# Fitting a nanobody to a YhbY family protein

The nanobody covers a mostly helical surface of a YhbY family RNA-binding protein from Methylomicrobium lacus, where small nonpolar patches lie among charged and polar side chains. All structures and outcomes here are computed, not measured, with each effect judged by comparing predicted interfaces.

Target sequence: MNSTDKKQLRAEAHSQKPVIMIGQAGLTPAVLAEIEIALDCHELLKVRIRAEREDRQRISQEIIASTGAELIQMIGQIAVLYRSNPEKRIKKEAPIKKSKPKPKPKPKPKPKKDFTNRW

Starting nanobody: QVQLVESGGGSVQPGESLRLSCQASGRISSLLAMAWYRQAPGKQRELVARINSIGKPRYGDSAWGRFTISRDNTRNTVYLQMTSLNVEDTAVYYCNGAGLDPDNPYKLVKYWGRGTQVTVSS

Co-folded model of the target and the binder:
Amino acid sequence: MNSTDKKQLRAEAHSQKPVIMIGQAGLTPAVLAEIEIALDCHELLKVRIRAEREDRQRISQEIIASTGAELIQMIGQIAVLYRSNPEKRIKKEAPIKKSKPKPKPKPKPKPKKDFTNRW
Amino acid sequence: QVQLVESGGGSVQPGESLRLSCQASGRISSLLAMAWYRQAPGKQRELVARINSIGKPRYGDSAWGRFTISRDNTRNTVYLQMTSLNVEDTAVYYCNGAGLDPDNPYKLVKYWGRGTQVTVSS
Repeated sequence: MNSTDKKQLRAEAHSQKPVIMIGQAGLTPAVLAEIEIALDCHELLKVRIRAEREDRQRISQEIIASTGAELIQMIGQIAVLYRSNPEKRIKKEAPIKKSKPKPKPKPKPKPKKDFTNRW
Repeated sequence: QVQLVESGGGSVQPGESLRLSCQASGRISSLLAMAWYRQAPGKQRELVARINSIGKPRYGDSAWGRFTISRDNTRNTVYLQMTSLNVEDTAVYYCNGAGLDPDNPYKLVKYWGRGTQVTVSS
């Protein structure tokens, strides 16, 4: 993502309130699941990381590594994350479709259970 | 400190399937996600699929609807099941791991395998 796109995202994020809070337990599996859902829904997301500065940096890097999201900015305890969801744009670009829909086939991975956080 | 070894590449005809494997070893507790990338000659490396520590998969545009990423926690192995292959899928496929440096835990590090060739030709 280039610097012009980041500036636009920072401006858009300025008025938003954080939608997810990370507390003393850090980036738990439950919090990570919540962040994944929020990124798919909103693409641009504020997360408050209630930790000391060194822990905030570590936790933000854990989020990036886990989700593939991009860190747009970090102000105090607030991390602004962006991750594109093309399926969301496909739905918005078809408000006036006169032809039959042409959805891409979605992979529906059927994860076998047992994907635990062994890592 | 983390080693990634790909296997399962080869030559197939259009419409066929392949399953790639990537086994992680070493300090694997530092890994937070694993992924498959590919690079065709003359093109930039592109994301094919990613799976994080809670098993959430995510796919690049080229893989959508045809490929499935999965993880075997017992073997520390990540798979890429590829179906409906076509000539545009010919590339070197690389396993990737992302995590934090154990000695510098605010530094993101990425690990790469050597790659496995997939060739689709009629």

Numbering is sequential along each chain, not by an antibody scheme. Of the three binding loops, CDR1 meets target E62 and A65, CDR2 reaches from target P29 across E36 and D40 to R83, and CDR3 follows the target helix from Q57 to A65. Every swap is made in the binder, on the running best.

## I to N at position 28

Binder I28, in CDR1, has no lasting contact with the target. With asparagine here, the variant is predicted to bind better and becomes the running best. N28 makes no steady contact either, but the pose shifts, parting binder A98 from target A65 and binder L100 from target Q61. The contacts do not explain the gain.

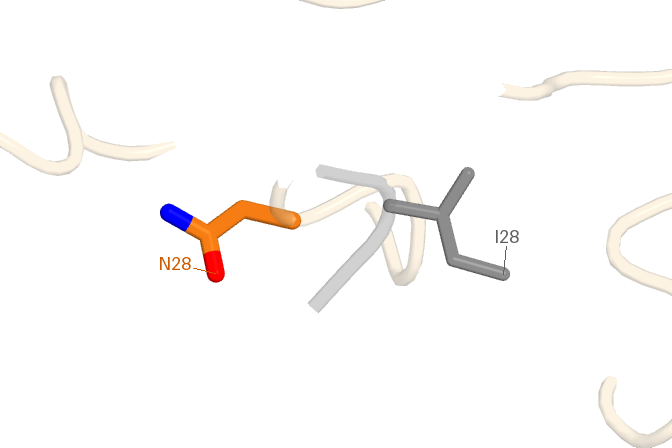
I to N at position 28, with the old side chain gray and the new orange; target residues, blue in other close-ups, are too distant to appear. In every panel, a dashed line is a polar contact in that particular model; some don't hold up in repeat predictions, and the text doesn't count them.

## N to Q at position 52

Binder N52, in CDR2, hydrogen bonds to target E36 and the backbone of target S66, and rests against S66. Glutamine brings a large predicted loss, and the binder can no longer be placed reliably. The amide is the same but the side chain is one carbon longer, so exact reach probably matters here.

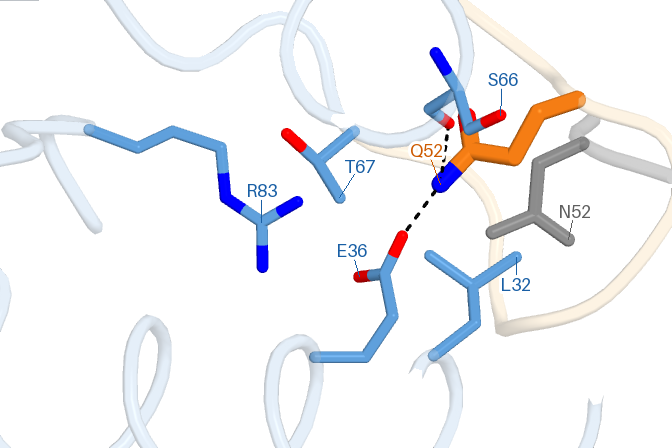
N to Q at position 52, with target E36, S66 and T67.

## A to V at position 33, I to L at 54, L to Y at 108

Binder A33 in CDR1 grazes target A65, which binder L108 in CDR3 also contacts. In CDR2, I54 covers target P29, L32 and A33. The modelled interface deteriorates sharply, leaving no trustworthy pose. All three swaps stay nonpolar, which suggests a problem of shape, though none can be singled out.

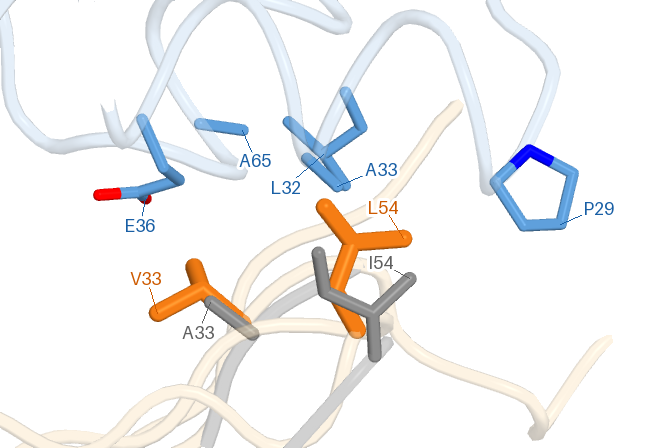
I to L at position 54 and A to V at 33, with target P29, L32, A33 and A65.

## P to N at position 105

Binder P105, in CDR3, only brushes target R58. Asparagine leaves predicted binding about the same and is not kept. N105 finds no steady partner. As the pose shifts, binder L100 trades target R58 for Q61, and binder N52 loses its backbone bond to target S66. The proline's rigidity seems dispensable.

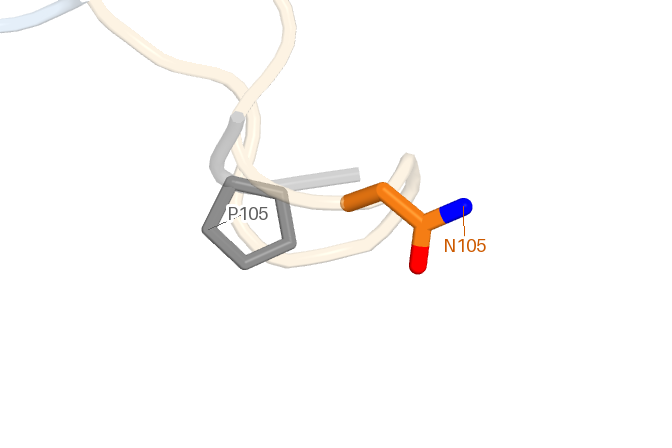
P to N at position 105, with no target residue near enough to draw.

## R to N at position 58, P to N at 105, L to I at 108

Binder R58, in CDR2, forms a salt bridge with target D40 but lies against the similarly charged target R83. Binder P105 skims target R58, and binder L108 contacts target A65. Together the swaps are predicted to stabilize the complex, and all three carry forward.

N58 keeps the contact with target R83, N105 makes a backbone hydrogen bond to target Q57, and I108 spans target Q61, I64 and A65. The pose shifts, bringing binder W64 onto target E87 while binder R50 and N52 lose bonds to the target backbone. Less repulsion and broader packing may both contribute.

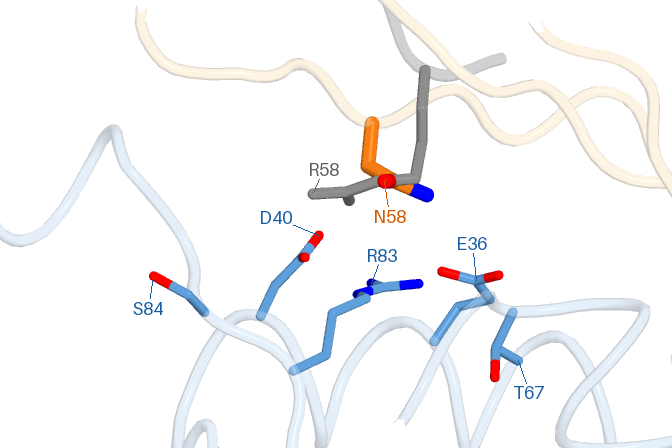
R to N at position 58, with target D40, T67 and R83.

## I to Y at position 54, K to S at 56, L to I at 100

Binder I54 sits on target P29, L32 and A33, and its neighbor K56 forms salt bridges with target E36 and D40 near target R83. In CDR3, L100 contacts target Q61 and E62. The modelled interaction is essentially unchanged, so the running best stands.

Y54 still covers target P29 and L32, I100 keeps both partners, and S56 touches target E36 without salt bridges. Relief from repulsion by target R83 may offset the lost attraction.

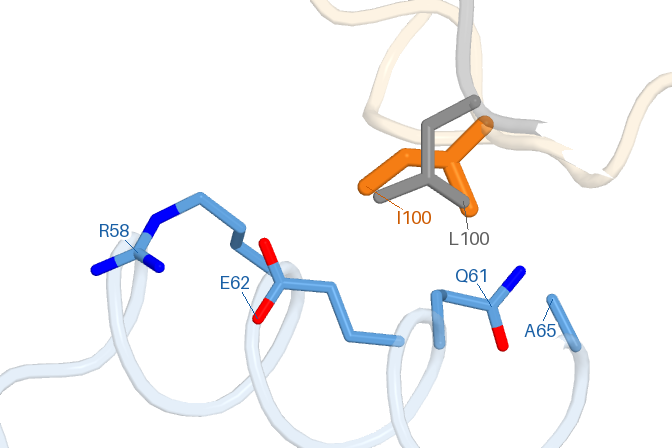
L to I at position 100, with target Q61, E62 and A65.

## I to V at position 108

Binder I108 lies across target Q61, I64 and A65. Valine is predicted to bind about equally well and is not adopted. It reaches the same residues and adds a backbone hydrogen bond to target Q61. Both side chains branch next to the backbone, which may make them interchangeable here.

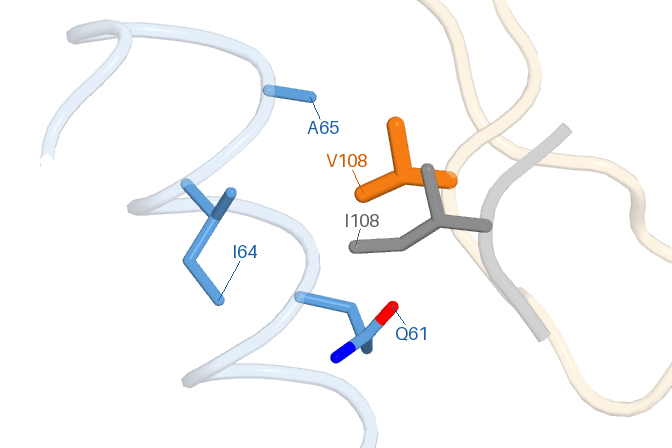
I to V at position 108, with target Q61, I64 and A65.

## Y to T at position 106

Binder Y106, in CDR3, leans on target R58. With threonine the modelled interface holds level, and tyrosine stays. T106 touches target Q57 and R58, and binder N105 now meets target R58 too, so the aromatic ring appears unnecessary.

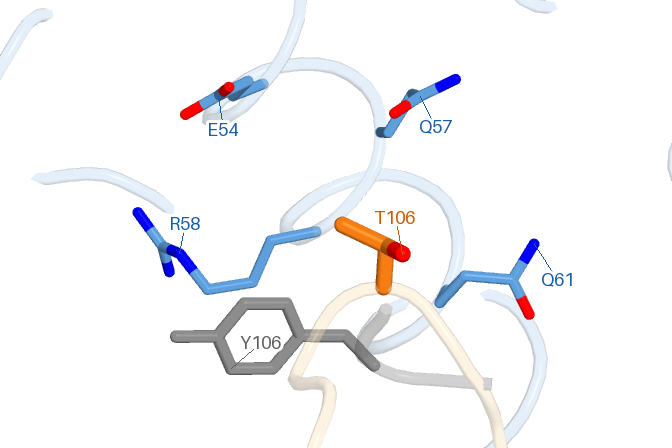
Y to T at position 106, with target Q57, R58 and Q61.

## R to S at position 50, I to L at 54

Binder R50, in CDR2, lies along target T67 and G68 and hydrogen bonds to the T67 backbone. Binder I54 covers the nonpolar patch around target L32. This variant is predicted to bind far worse, and its placement is uncertain. Serine probably lacks arginine's reach, but leucine, present in an earlier large loss, may share the blame.

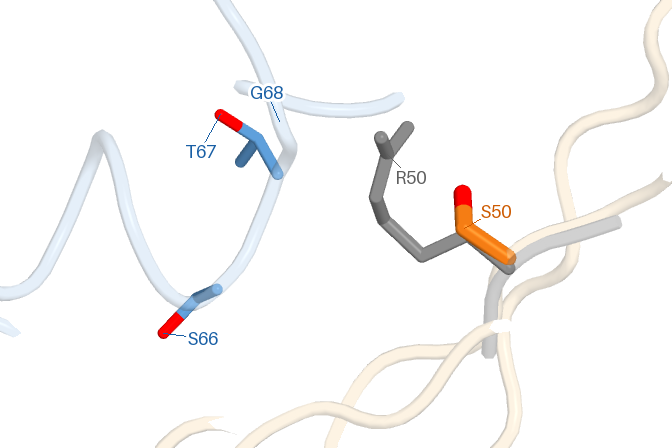
R to S at position 50, with target S66, T67 and G68.

## L to Y at position 32, Y to W at 59, K to N at 107

Binder L32, in CDR1, rests on target E62 and A65. Y59 in CDR2 and K107 in CDR3 lightly touch target P86 and Q61, respectively. The modelled interaction gets weaker, and the swaps are dropped.

Y32 and W59 keep the old contacts, while N107 has no steady one. In the shifted pose, binder Y106 gains a hydrogen bond to target E54, but binder L100 leaves target Q61 and E62, and binder I108 leaves target I64. Looser CDR3 packing is a plausible cause.

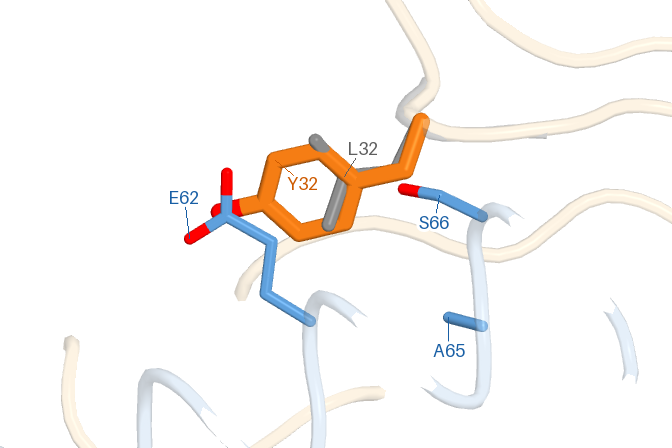
L to Y at position 32, with target E62, A65 and S66.

## G to D at position 55, K to N at 110

Neither binder G55 in CDR2 nor K110 in CDR3 contacts the target consistently. The pair of swaps yields a predicted gain and joins the running best.

The new residues also lack steady contacts, but binder N58 gains a hydrogen bond to the backbone of target T67. The effect may be indirect, through loop shape or a less positive binder facing a target rich in lysine and arginine.

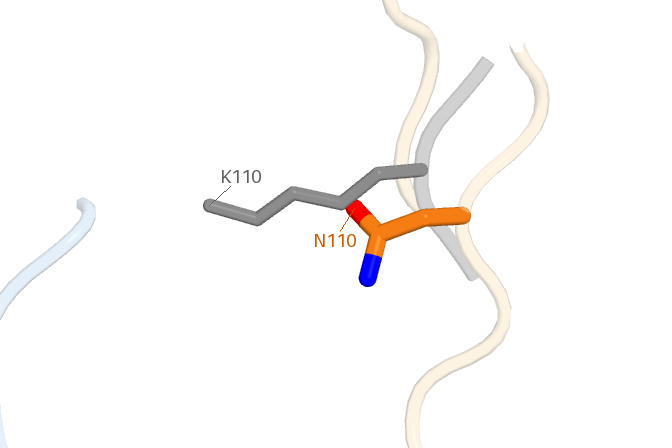
K to N at position 110, with no target residue close enough to show.

## R to H at position 50, S to A at 53

Binder R50 now contacts target T67, G68 and W119, while S53 in CDR2 just reaches target L32. The swaps are predicted to destabilize the complex greatly.

H50 touches target S66 and T67 and bonds to the S66 backbone, but misses G68 and W119. The pose shifts, costing binder N52 its packing against target S66 and binder N58 its bond to target T67. The shorter histidine may pull CDR2 out of register.

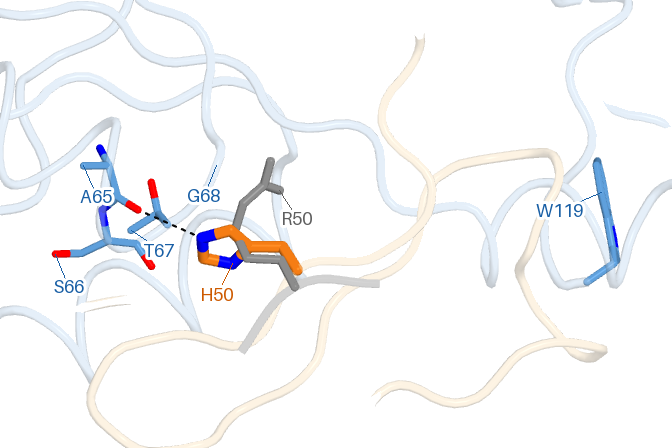
R to H at position 50, with target S66, T67, G68 and W119.

## N to R at position 58

Binder N58 bonds to the backbone of target T67 and touches target R83. When the original arginine returns, the modelled interface deteriorates, so asparagine stays.

Arginine regains the salt bridge with target D40 and bonds to the backbone of target S84, but again puts positive charge beside target R83. The pose shifts, and binder R50 loses its packing with target T67 and G68. This lone swap suggests that a salt bridge can cost more in repulsion and displaced neighbors than it returns.

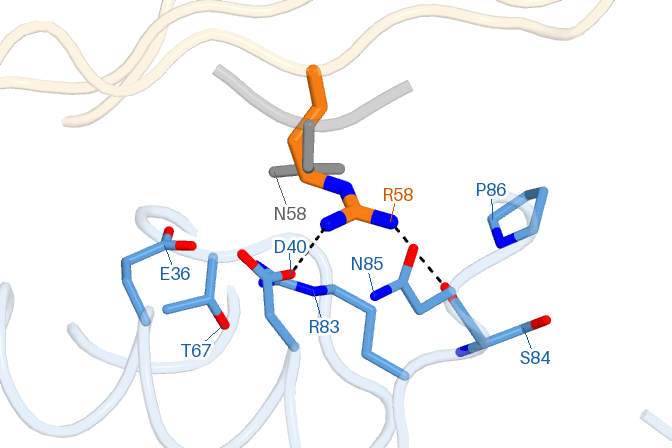
N to R at position 58, with target D40, T67, R83 and S84.

## R to S at position 50, N to T at 58, Y to F at 59

Binder R50 and N58 converge on target T67, and binder Y59 grazes target P86. The predicted loss is large. The nanobody adopts a different pose, with S50 on target T28, T58 on target A25 and F59 without a steady partner. Replacing both residues that hold target T67 probably unseats CDR2.

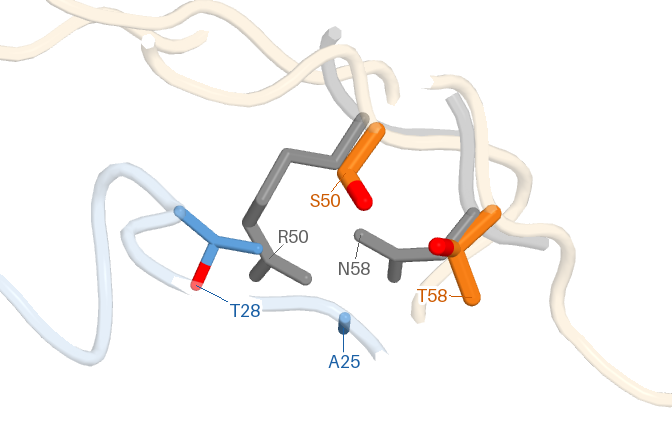
R to S at position 50 and N to T at 58, with target A25 and T28.

## R to G at position 50, Y to Q at 59, Y to W at 106

Binder R50 spans target T67, G68 and W119, while binder Y59 brushes target P86 and binder Y106 meets target R58. The variant is predicted to bind much worse, with no dependable pose from which to read contacts. Removing the side chain at position 50 is a likely cause, though not an isolated one.

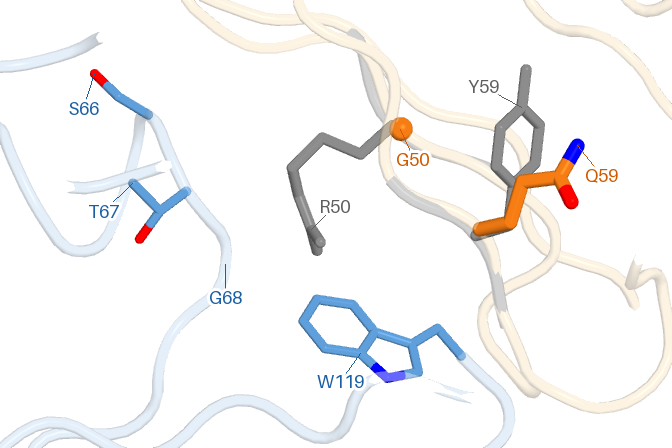
R to G at position 50 and Y to Q at 59, with target T67, G68 and W119.

## R to W at position 50, K to Q at 56, I to V at 108

Binder R50 lies over target T67 and G68, binder K56 pairs with target E36 and D40, and binder I108 sits by target I64. The modelled interaction becomes far weaker, and no reliable placement emerges. Valine at 108 is tolerated alone, and serine at 56 in combination, so suspicion falls on tryptophan, whose rigid rings may not fit where a flexible arginine does.

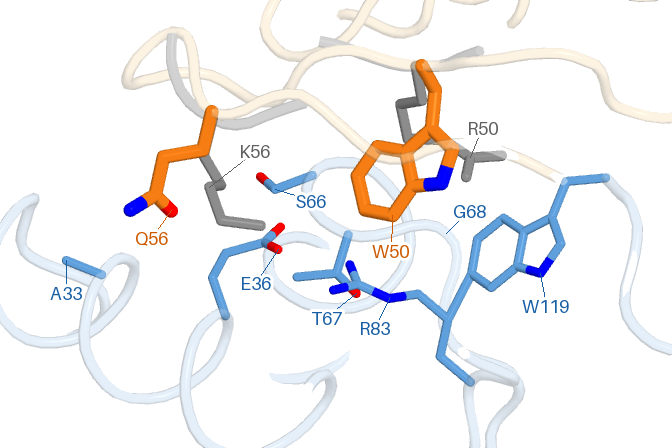
R to W at position 50 and K to Q at 56, with target E36, T67, G68 and R83.

## The final design and what the target wants

The best design overall carries N28, D55, N58, N105, I108 and N110. It is predicted to bind far better than the start, with a confidently modelled interface.

Final nanobody: QVQLVESGGGSVQPGESLRLSCQASGRNSSLLAMAWYRQAPGKQRELVARINSIDKPNYGDSAWGRFTISRDNTRNTVYLQMTSLNVEDTAVYYCNGAGLDPDNNYKIVNYWGRGTQVTVSS

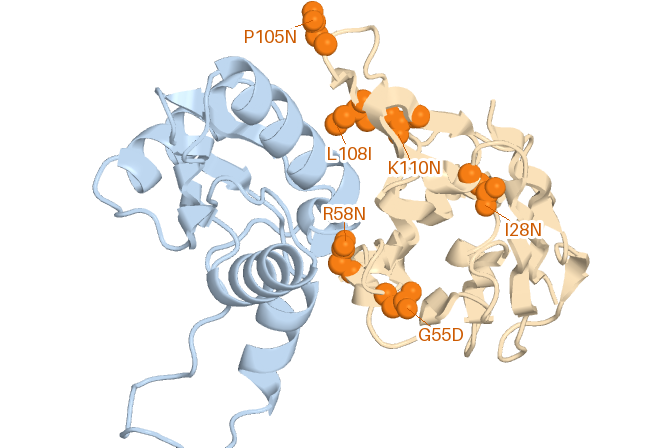
The final complex, with the target pale blue, the binder pale orange and the side chains that differ from the start as orange spheres.

In CDR2, the predictions favor arginine at 50 over target T67 and G68, a short amide at 52 beside target E36 and S66, and neutral asparagine at 58 next to target R83. Isoleucine at 54 suits the nonpolar patch around target L32, though tyrosine is tolerated in combination.

Along the target helix bearing Q61 and A65, they favor aliphatic binder side chains: leucine at 32, leucine or isoleucine at 100, and isoleucine or valine at 108. Binder positions 105 and 106 are more permissive. Away from direct contact, they favor N28 and the pair D55 and N110.

The predictions argue against lengthening binder position 52, restoring positive charge at 58 or loosening CDR3 from its helix. They also discourage replacing binder R50 or putting leucine at 54: every variant that does so suffers a large predicted loss, although neither change is tested alone.